Designing a minibinder against a Spirochaetota acylphosphatase

The binder covers a mixed surface on this acylphosphatase: a helix displaying a tryptophan and two arginines, the loop leading into it, and an aspartate-bearing stretch that ends in the C-terminal tyrosine. All structures and outcomes here are computed, with the predicted interface judged in place of any measurement.

Target: MLAKSYIVTGRVQGVGFRWFVLGRARSLDITGWVRNLPDGSVEVRAEGSEAALESLESLLEKGPAGSMVRDVQSRPSSASERYHDFDITY

Starting binder, a helical protein of 89 residues: MSLKEAAVKLIREDPEAREAFEELLKVKAEMRRGLSGNREALYVRMLELMQRLVDRFKERFPDYKIESEYVLPDAIDDAMEQLVKEAAQ

Backbone model:
């Protein structure tokens, strides 16, 4: 099990990005959260298998219809064991 | 009025939307705690409650042009964030 954080920049707010991530993360058995940041980016914290995180990263790079992803910055994170599901947070 | 502002107005003024909003916050809190044996049921409930908010929005504000499936839920989440933060003051 790995944990990663992502910062997604581009035209990614107001286009349904958080709901896109929510559905994909649940189908990949990823726990964690996604939220909008004040600077216009989207932050994702994800915990799952290496294969699941690789799949999520590809999906983040593409984004949903109507988005335009400029960059996805990823960083390793410590598994927290506090996340038992995946949800949109504030 | 933006979609977010309309969603805030909806939740403040429509008793059914306000009830759905309050229940949705409870469901999200249960999802975060992870103590429920009904993880899939909670997710389905969350989707049902969001759909209720969407339906009430469309009835109240029929003139907004909604271009994709997730645009309105996205705006409703922004409205919910605003209302949660206001209540915390």
């Amino acid at each position: 099990m790995l944990a990663k954080s992502y910062i997604v920049t581009g035209r990614v707010q107001g286009v349904g990005f958080r709901w896109f991530v929510l559905g994909r993360a649940r189908s990949l058995d990823i726990t964690g959260w996604v939220r909008n940041l004040p600077d216009g980016s989207v932050e994702v914290r994800a915990e799952g298998s290496e294969a699941a995180l690789e799949s999520l990263e590809s999906l983040l790079e593409k984004g949903p219809a109507g988005s335009m992803v400029r960059d996805v910055q990823s960083r390793p994170s410590s598994a927290s064991e506090r996340y038992h599901d995946f949800d949109i947070t504030y | 009025m933006s979609l977010k502002e309309a969603a805030v107005k909806l939740i403040r003024e429509d008793p059914e939307a306000r009830e759905a909003f309050e229940e949705l916050l409870k469901v999200k809190a249960e999802m975060r705690r992870g103590l429920s044996g009904n993880r899939e049921a909670l997710y389905v409930r969350m989707l049902e409650l969001m759909q209720r908010l969407v339906d009430r929005f469309k009835e109240r504000f029929p003139d907004y042009k909604i271009e994709s499936e997730y645009v309105l839920p996205d705006a409703i989440d922004d409205a919910m964030e605003q209302l949660v933060k206001e209540a915390a003051q």

Every substitution is in the binder. Each design is built from and compared with the working design, the best so far, and its substitutions are dropped unless stated otherwise.

Design 1. Binder Y43, in helix 3, rests on target L22 and R26, and binder E81, in helix 4, on target Y90. Assume Y43V + E81Q is introduced. Is binding predicted to drop? Prediction: yes, sharply. No reliable complex emerges. Valine may be too short to replace the ring, though losing the charge at 81 could also matter.

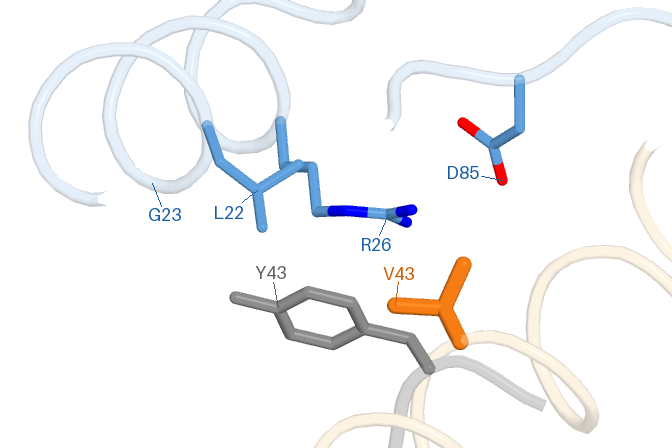
Y43V near target L22 and R26, with the old side chain gray, the new one orange and target residues blue. These views use one predicted model apiece and draw its polar contacts as dashes; some don't hold up in repeat predictions, and the text doesn't count them.

Design 2. In binder helix 2, M31 lies against target D87 and R33 grazes target H84, while binder V71 grazes target G14. Is M31F + R33K + V71L beneficial, detrimental or neutral? Prediction: detrimental. F31 spans target D85 and D87 and L71 meets target V15, but binder M46 loses target W19 and binder D77 loses target I88. The added bulk may disturb the fit elsewhere.

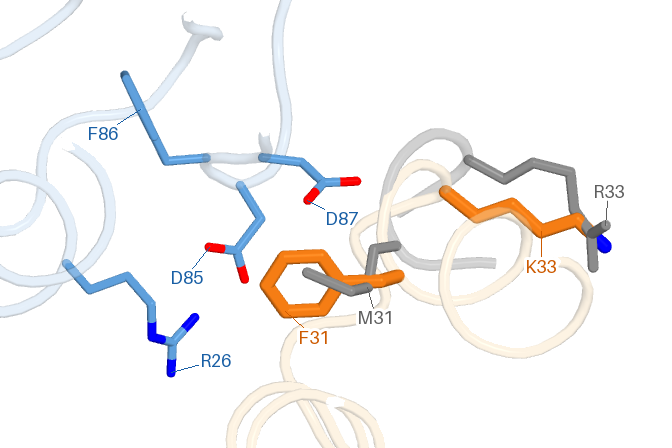
M31F and R33K near target D85, F86 and D87.

Design 3. Binder M31 contacts target D87, binder R32 brushes target H84, and binder D78 forms a salt bridge with target R18. Would you expect M31L + R32N + D78E to help engagement? Prediction: no, it should hinder it severely. The binder's placement becomes uncertain. Glutamate keeps the charge, but its extra length may spoil the bridge, and the other substitutions could contribute.

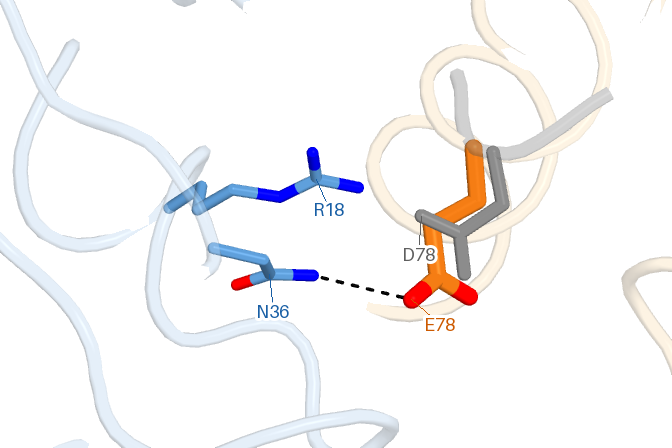
D78E near target R18 and N36.

Design 4. Binder M31, R33 and D78 meet target D87, H84 (faintly) and R18, respectively, and binder Y70 covers target G16 and W19. Does M31L + R33Y + Y70F + D78T strengthen the hold? Prediction: no, binding weakens. F70 adds target F20, binder R32 gains a hydrogen bond to target T89, and Y33 still only skims H84. However, L31 gives up D87 and T78 offers R18 just a hydrogen bond, losses that may outweigh the gains.

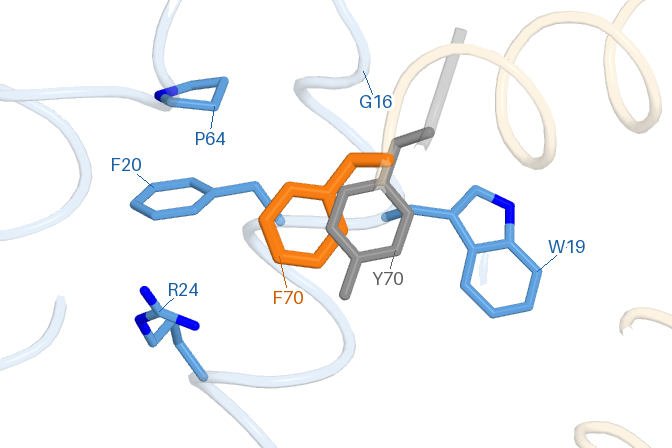
Y70F near target G16, W19 and F20.

Design 5. Binder K28 pairs with target D87 and hydrogen-bonds to the I88 backbone. Binder P73 and D77 rest on target W19, with D77 also touching I88 and hydrogen-bonding to W19 and Y90. Would K28R + P73A + D77S leave binding unaffected? Prediction: no, it would fall steeply. No dependable pose remains. Trimming two neighbors of W19 together may be costly, but no single substitution can be blamed.

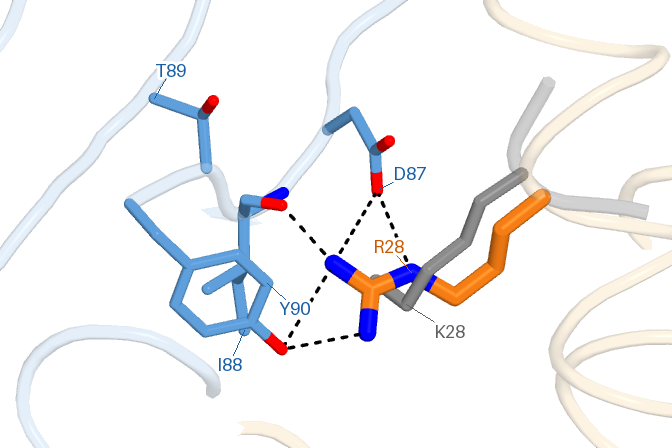
K28R near target D87, I88 and Y90.

Design 6. Binder R33 and M80 make only glancing contact with target H84 and Y90, respectively. What happens to binding with R33P + M80F? Prediction: it likely goes down. P33 meets target Y83 and F80 settles on Y90, but binder K28 and M31 lose their hold on target D87, and K28 its bond to I88. Proline, which lacks a backbone NH, may distort helix 2.

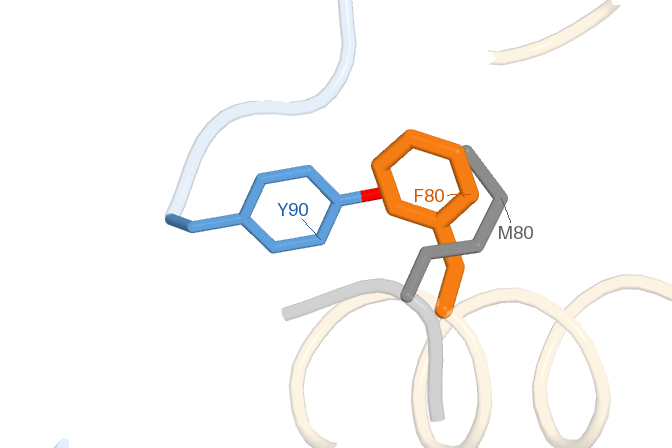
M80F beside target Y90.

Design 7. Binder R39 pairs with target D85 and bonds to the H84 backbone, despite the like charge of target R26 nearby. Binder E40 pairs with R26, while binder Y43 and P73 cover target L22/R26 and W19. Assume R39D + E40V + Y43K + P73A is introduced. Is binding predicted to drop? Prediction: yes, greatly. The complex cannot be modelled with confidence. Probably the charges are mismatched, with an acid placed near D85 and a base near R26.

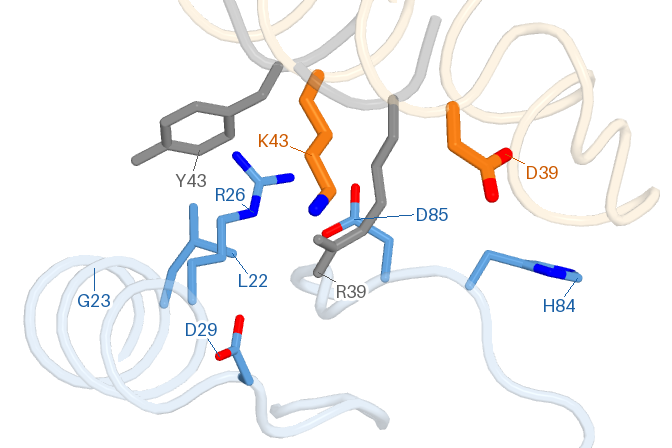
R39D and Y43K near target R26, D29 and D85.

Design 8. Binder R32 skims target H84, R39 grips target H84 and D85, Y70 covers target G16 and W19, and E81 leans on target Y90. Choose beneficial, detrimental or neutral for R32K + R39P + Y70R + E81I. Prediction: strongly detrimental. No convincing arrangement is found. Proline cannot form R39's salt bridge, and arginine may suit the largely nonpolar patch facing 70 poorly.

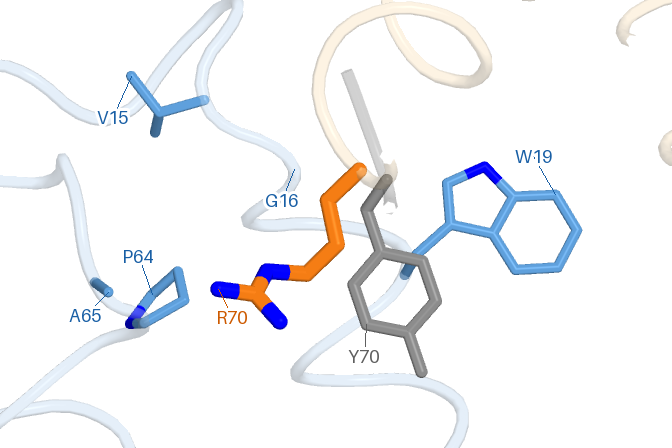
Y70R near target G16, W19 and P64.

Design 9. Binder D78 pairs with target R18, and binder E81 lies against target Y90. Would you expect D78V + E81V to help engagement? Prediction: no, it should hinder it badly. The docking becomes unreliable. Valine cannot balance R18's charge, and two beta-branched residues may also destabilize helix 4.

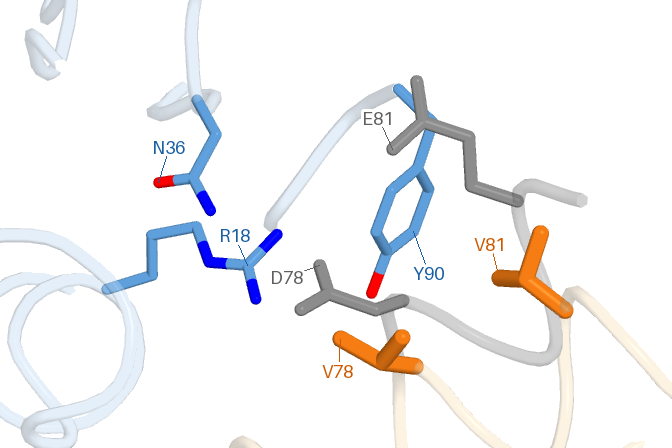
D78V and E81V near target R18 and Y90.

Design 10. Binder E19, in helix 2, has no lasting target contact. Binder M46 and Y70 both touch target W19, and Y70 also G16. Does E19A + M46Y + Y70H strengthen the hold? Prediction: yes, binding strengthens, and this becomes the working design. Y46 keeps W19, adds target L22 and hydrogen-bonds to target D87. H70 keeps both contacts and A19 makes none, while binder R39 stops packing against target D85. Tyrosine's broader reach is a plausible, though not isolated, cause.

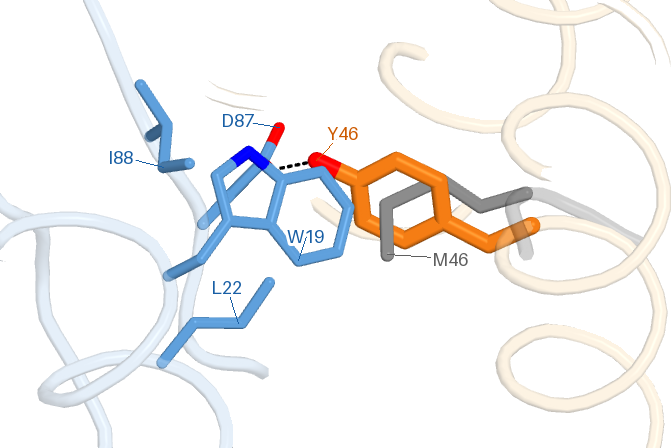
M46Y near target W19, L22 and D87.

Design 11. Binder M31 now lies across target D85 and D87, and binder E81 against target Y90. Would M31Y + E81M leave binding unaffected? Prediction: no, it would drop heavily. No trustworthy pose results. A rigid ring may crowd the aspartates, or the acid at 81 may matter more than its simple contact suggests.

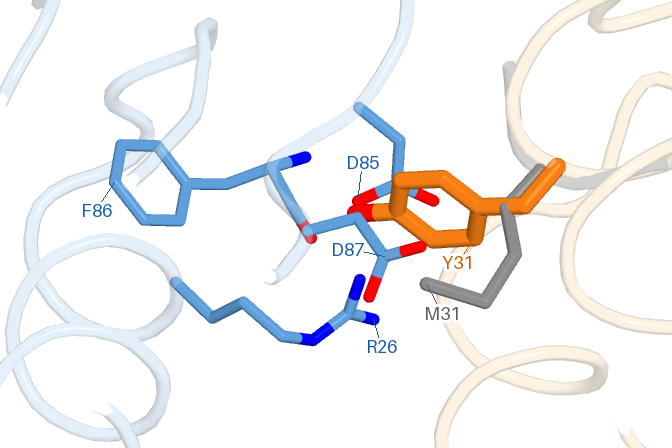
M31Y near target D85 and D87, overlaid on the working design's pose.

Design 12. Binder Y43 covers target L22 and R26, and binder H70 covers target G16 and W19. What happens to binding with Y43W + H70M? Prediction: it likely goes up, and both substitutions enter the working design. W43 keeps the same partners, M70 adds target F20, and binder R39 again packs against target D85. A broader ring and a more hydrophobic side chain may each bury more surface.

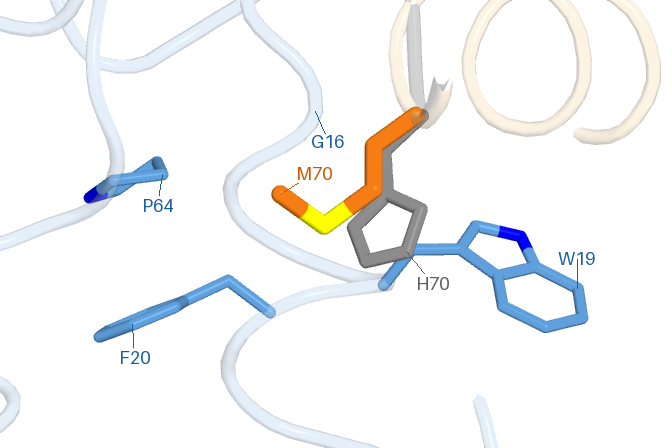
H70M near target G16, W19 and F20.

Design 13. Binder K28 holds target D87, I88 and Y90, and W43 covers target L22 and R26. Binder M70 touches target G16, W19 and F20, and D77 meets target W19, I88 and Y90. Assume K28W + W43E + M70Q + D77T is introduced. Is binding predicted to drop? Prediction: yes, by a wide margin. The binder finds no well-defined position, plausibly because a salt bridge and two hydrophobic side chains go at once.

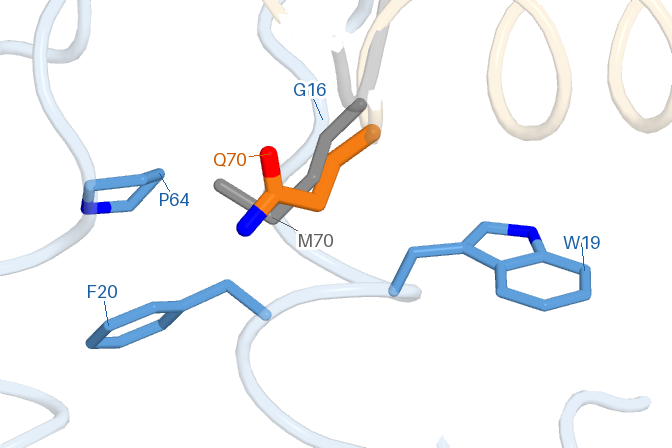
M70Q near target G16, W19 and F20.

Design 14. Binder R39 pairs with target D85, E40 now only grazes target R26, and M70 covers target G16, W19 and F20. Is R39E + E40K + M70F beneficial, detrimental or neutral? Prediction: highly detrimental. F70 adds target P64, and binder D74 and D77 gain contacts. Yet E39 and K40 have no steady partners, and binder K28 loses target I88 and Y90. The charge reversals are the likeliest cause, since they oppose D85 and R26.

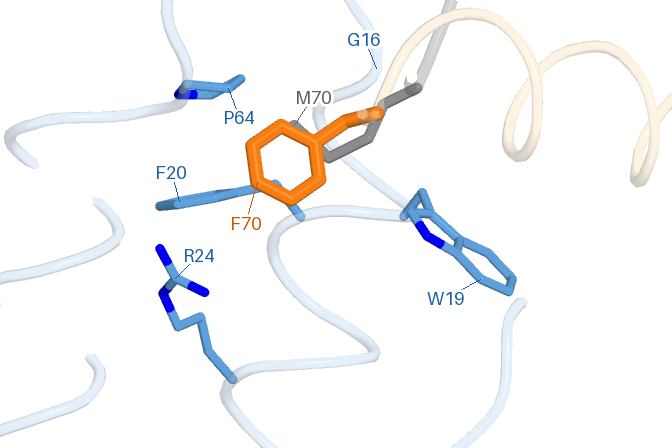
M70F near target W19, F20 and P64.

Design 15. Binder Y46 meets target W19, L22 and D87. Binder D74 pairs with target R18 and hydrogen-bonds to the backbone at G14, G16 and R18. Binder E81 rests on target Y90, which binder K85 brushes. Would you expect Y46R + D74Y + E81F + K85V to help engagement? Prediction: no, it should hinder it drastically. No credible complex forms in the model. Tyrosine probably cannot fill the place of a small acid nestled against backbone, though the other substitutions cloud the verdict.

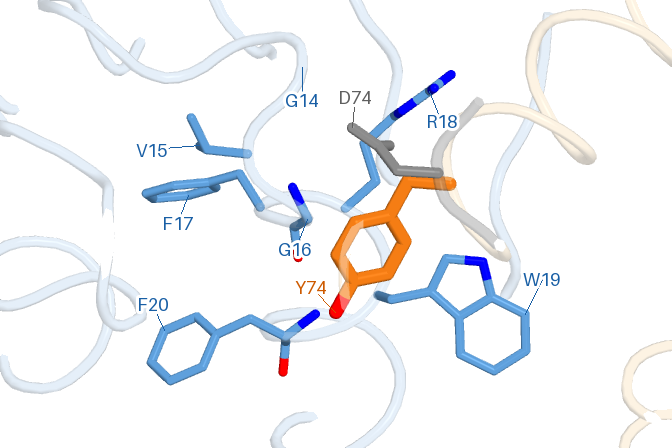
D74Y near target G14, G16 and R18, overlaid on the working design's pose.

Design 16. Binder Y46 meets target W19, L22 and D87, while E67, in a binder loop, has no steady partner. Binder M70 covers target G16, W19 and F20, and D77 meets target W19, I88 and Y90. Does Y46E + E67L + M70F + D77S strengthen the hold? Prediction: yes, binding strengthens, and all four enter the working design. E46 pairs with target R26, though close to the like-charged D87. L67 skims target A65 and G66, F70 adds target P64, and S77 keeps a backbone-mediated hydrogen bond with Y90. Binder W43 and R39 gain hydrogen bonds to target D85 and H84, respectively, while binder K28 loses I88 and Y90. The new salt bridge and wider packing may compensate. M70F and D77S also appeared in poorer designs, so context seems to matter.

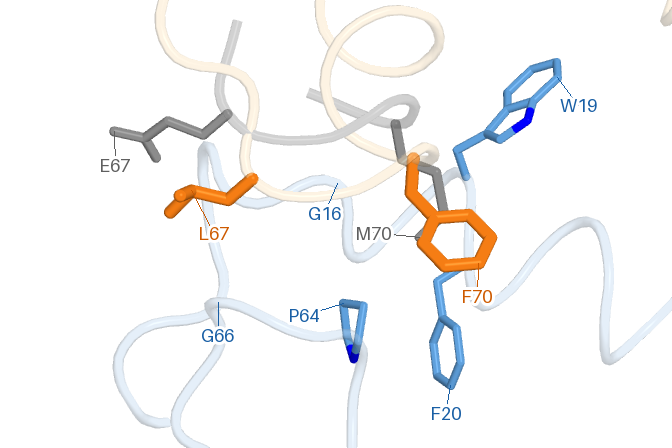
M70F and E67L near target F20, P64 and G66.

Design 17. Binder D74 and D78 both pair with target R18, and D74 also fits against target G16 and W19. Binder S77 and D78 hydrogen-bond with target Y90. Would D74H + S77D + D78P leave binding unaffected? Prediction: no, it would plunge. The pose becomes uncertain, probably because R18 loses both partners and proline disrupts helix 4.

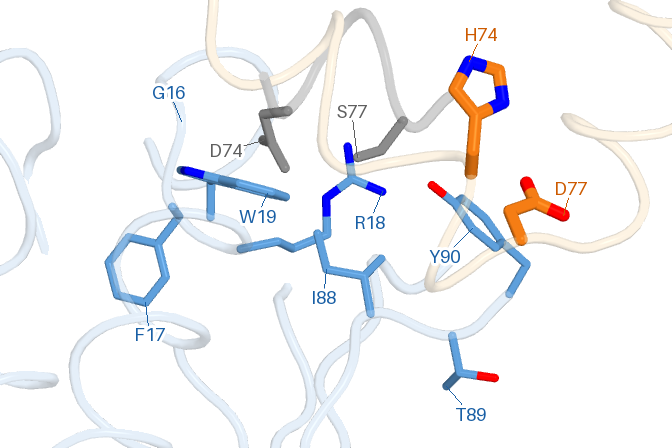
D74H and S77D near target R18, W19 and Y90, overlaid on the working design's pose.

The best overall is design 16, predicted to bind far better than the start through a confidently modelled interface. Relative to the start, it carries E19A + Y43W + M46E + E67L + Y70F + D77S.

Final binder: MSLKEAAVKLIREDPEARAAFEELLKVKAEMRRGLSGNREALWVRELELMQRLVDRFKERFPDYKILSEFVLPDAISDAMEQLVKEAAQ

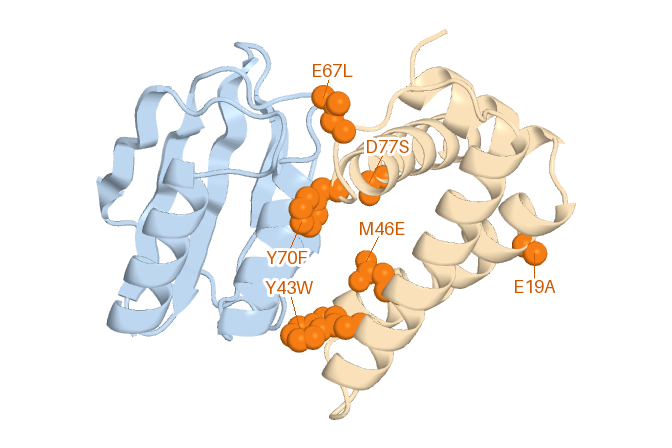
The final complex, with the target pale blue, the binder pale orange and side chains that differ from the start as orange spheres.

The predictions favor hydrophobic cover around target W19, supplied by binder M50, P73 and F70, the last also reaching target F20 and P64. They favor short acids at binder 74 and 78 for target R18, and a large aromatic at 43 over target R26. Position 46 accommodates either tyrosine on W19 or glutamate paired with R26. Target D29, D85 and D87 suit the positive charges of binder R39 and K28, and target Y90 is met by binder S77, D78 and E81.

The predictions disfavor reversing the charge at binder 39, putting proline into its helices, and replacing M31, D74, D78 or E81. Because substitutions always came in groups, these are patterns rather than isolated effects. Extra contacts alone are not enough: a local gain can accompany weaker predicted binding when salt bridges or packing are lost elsewhere.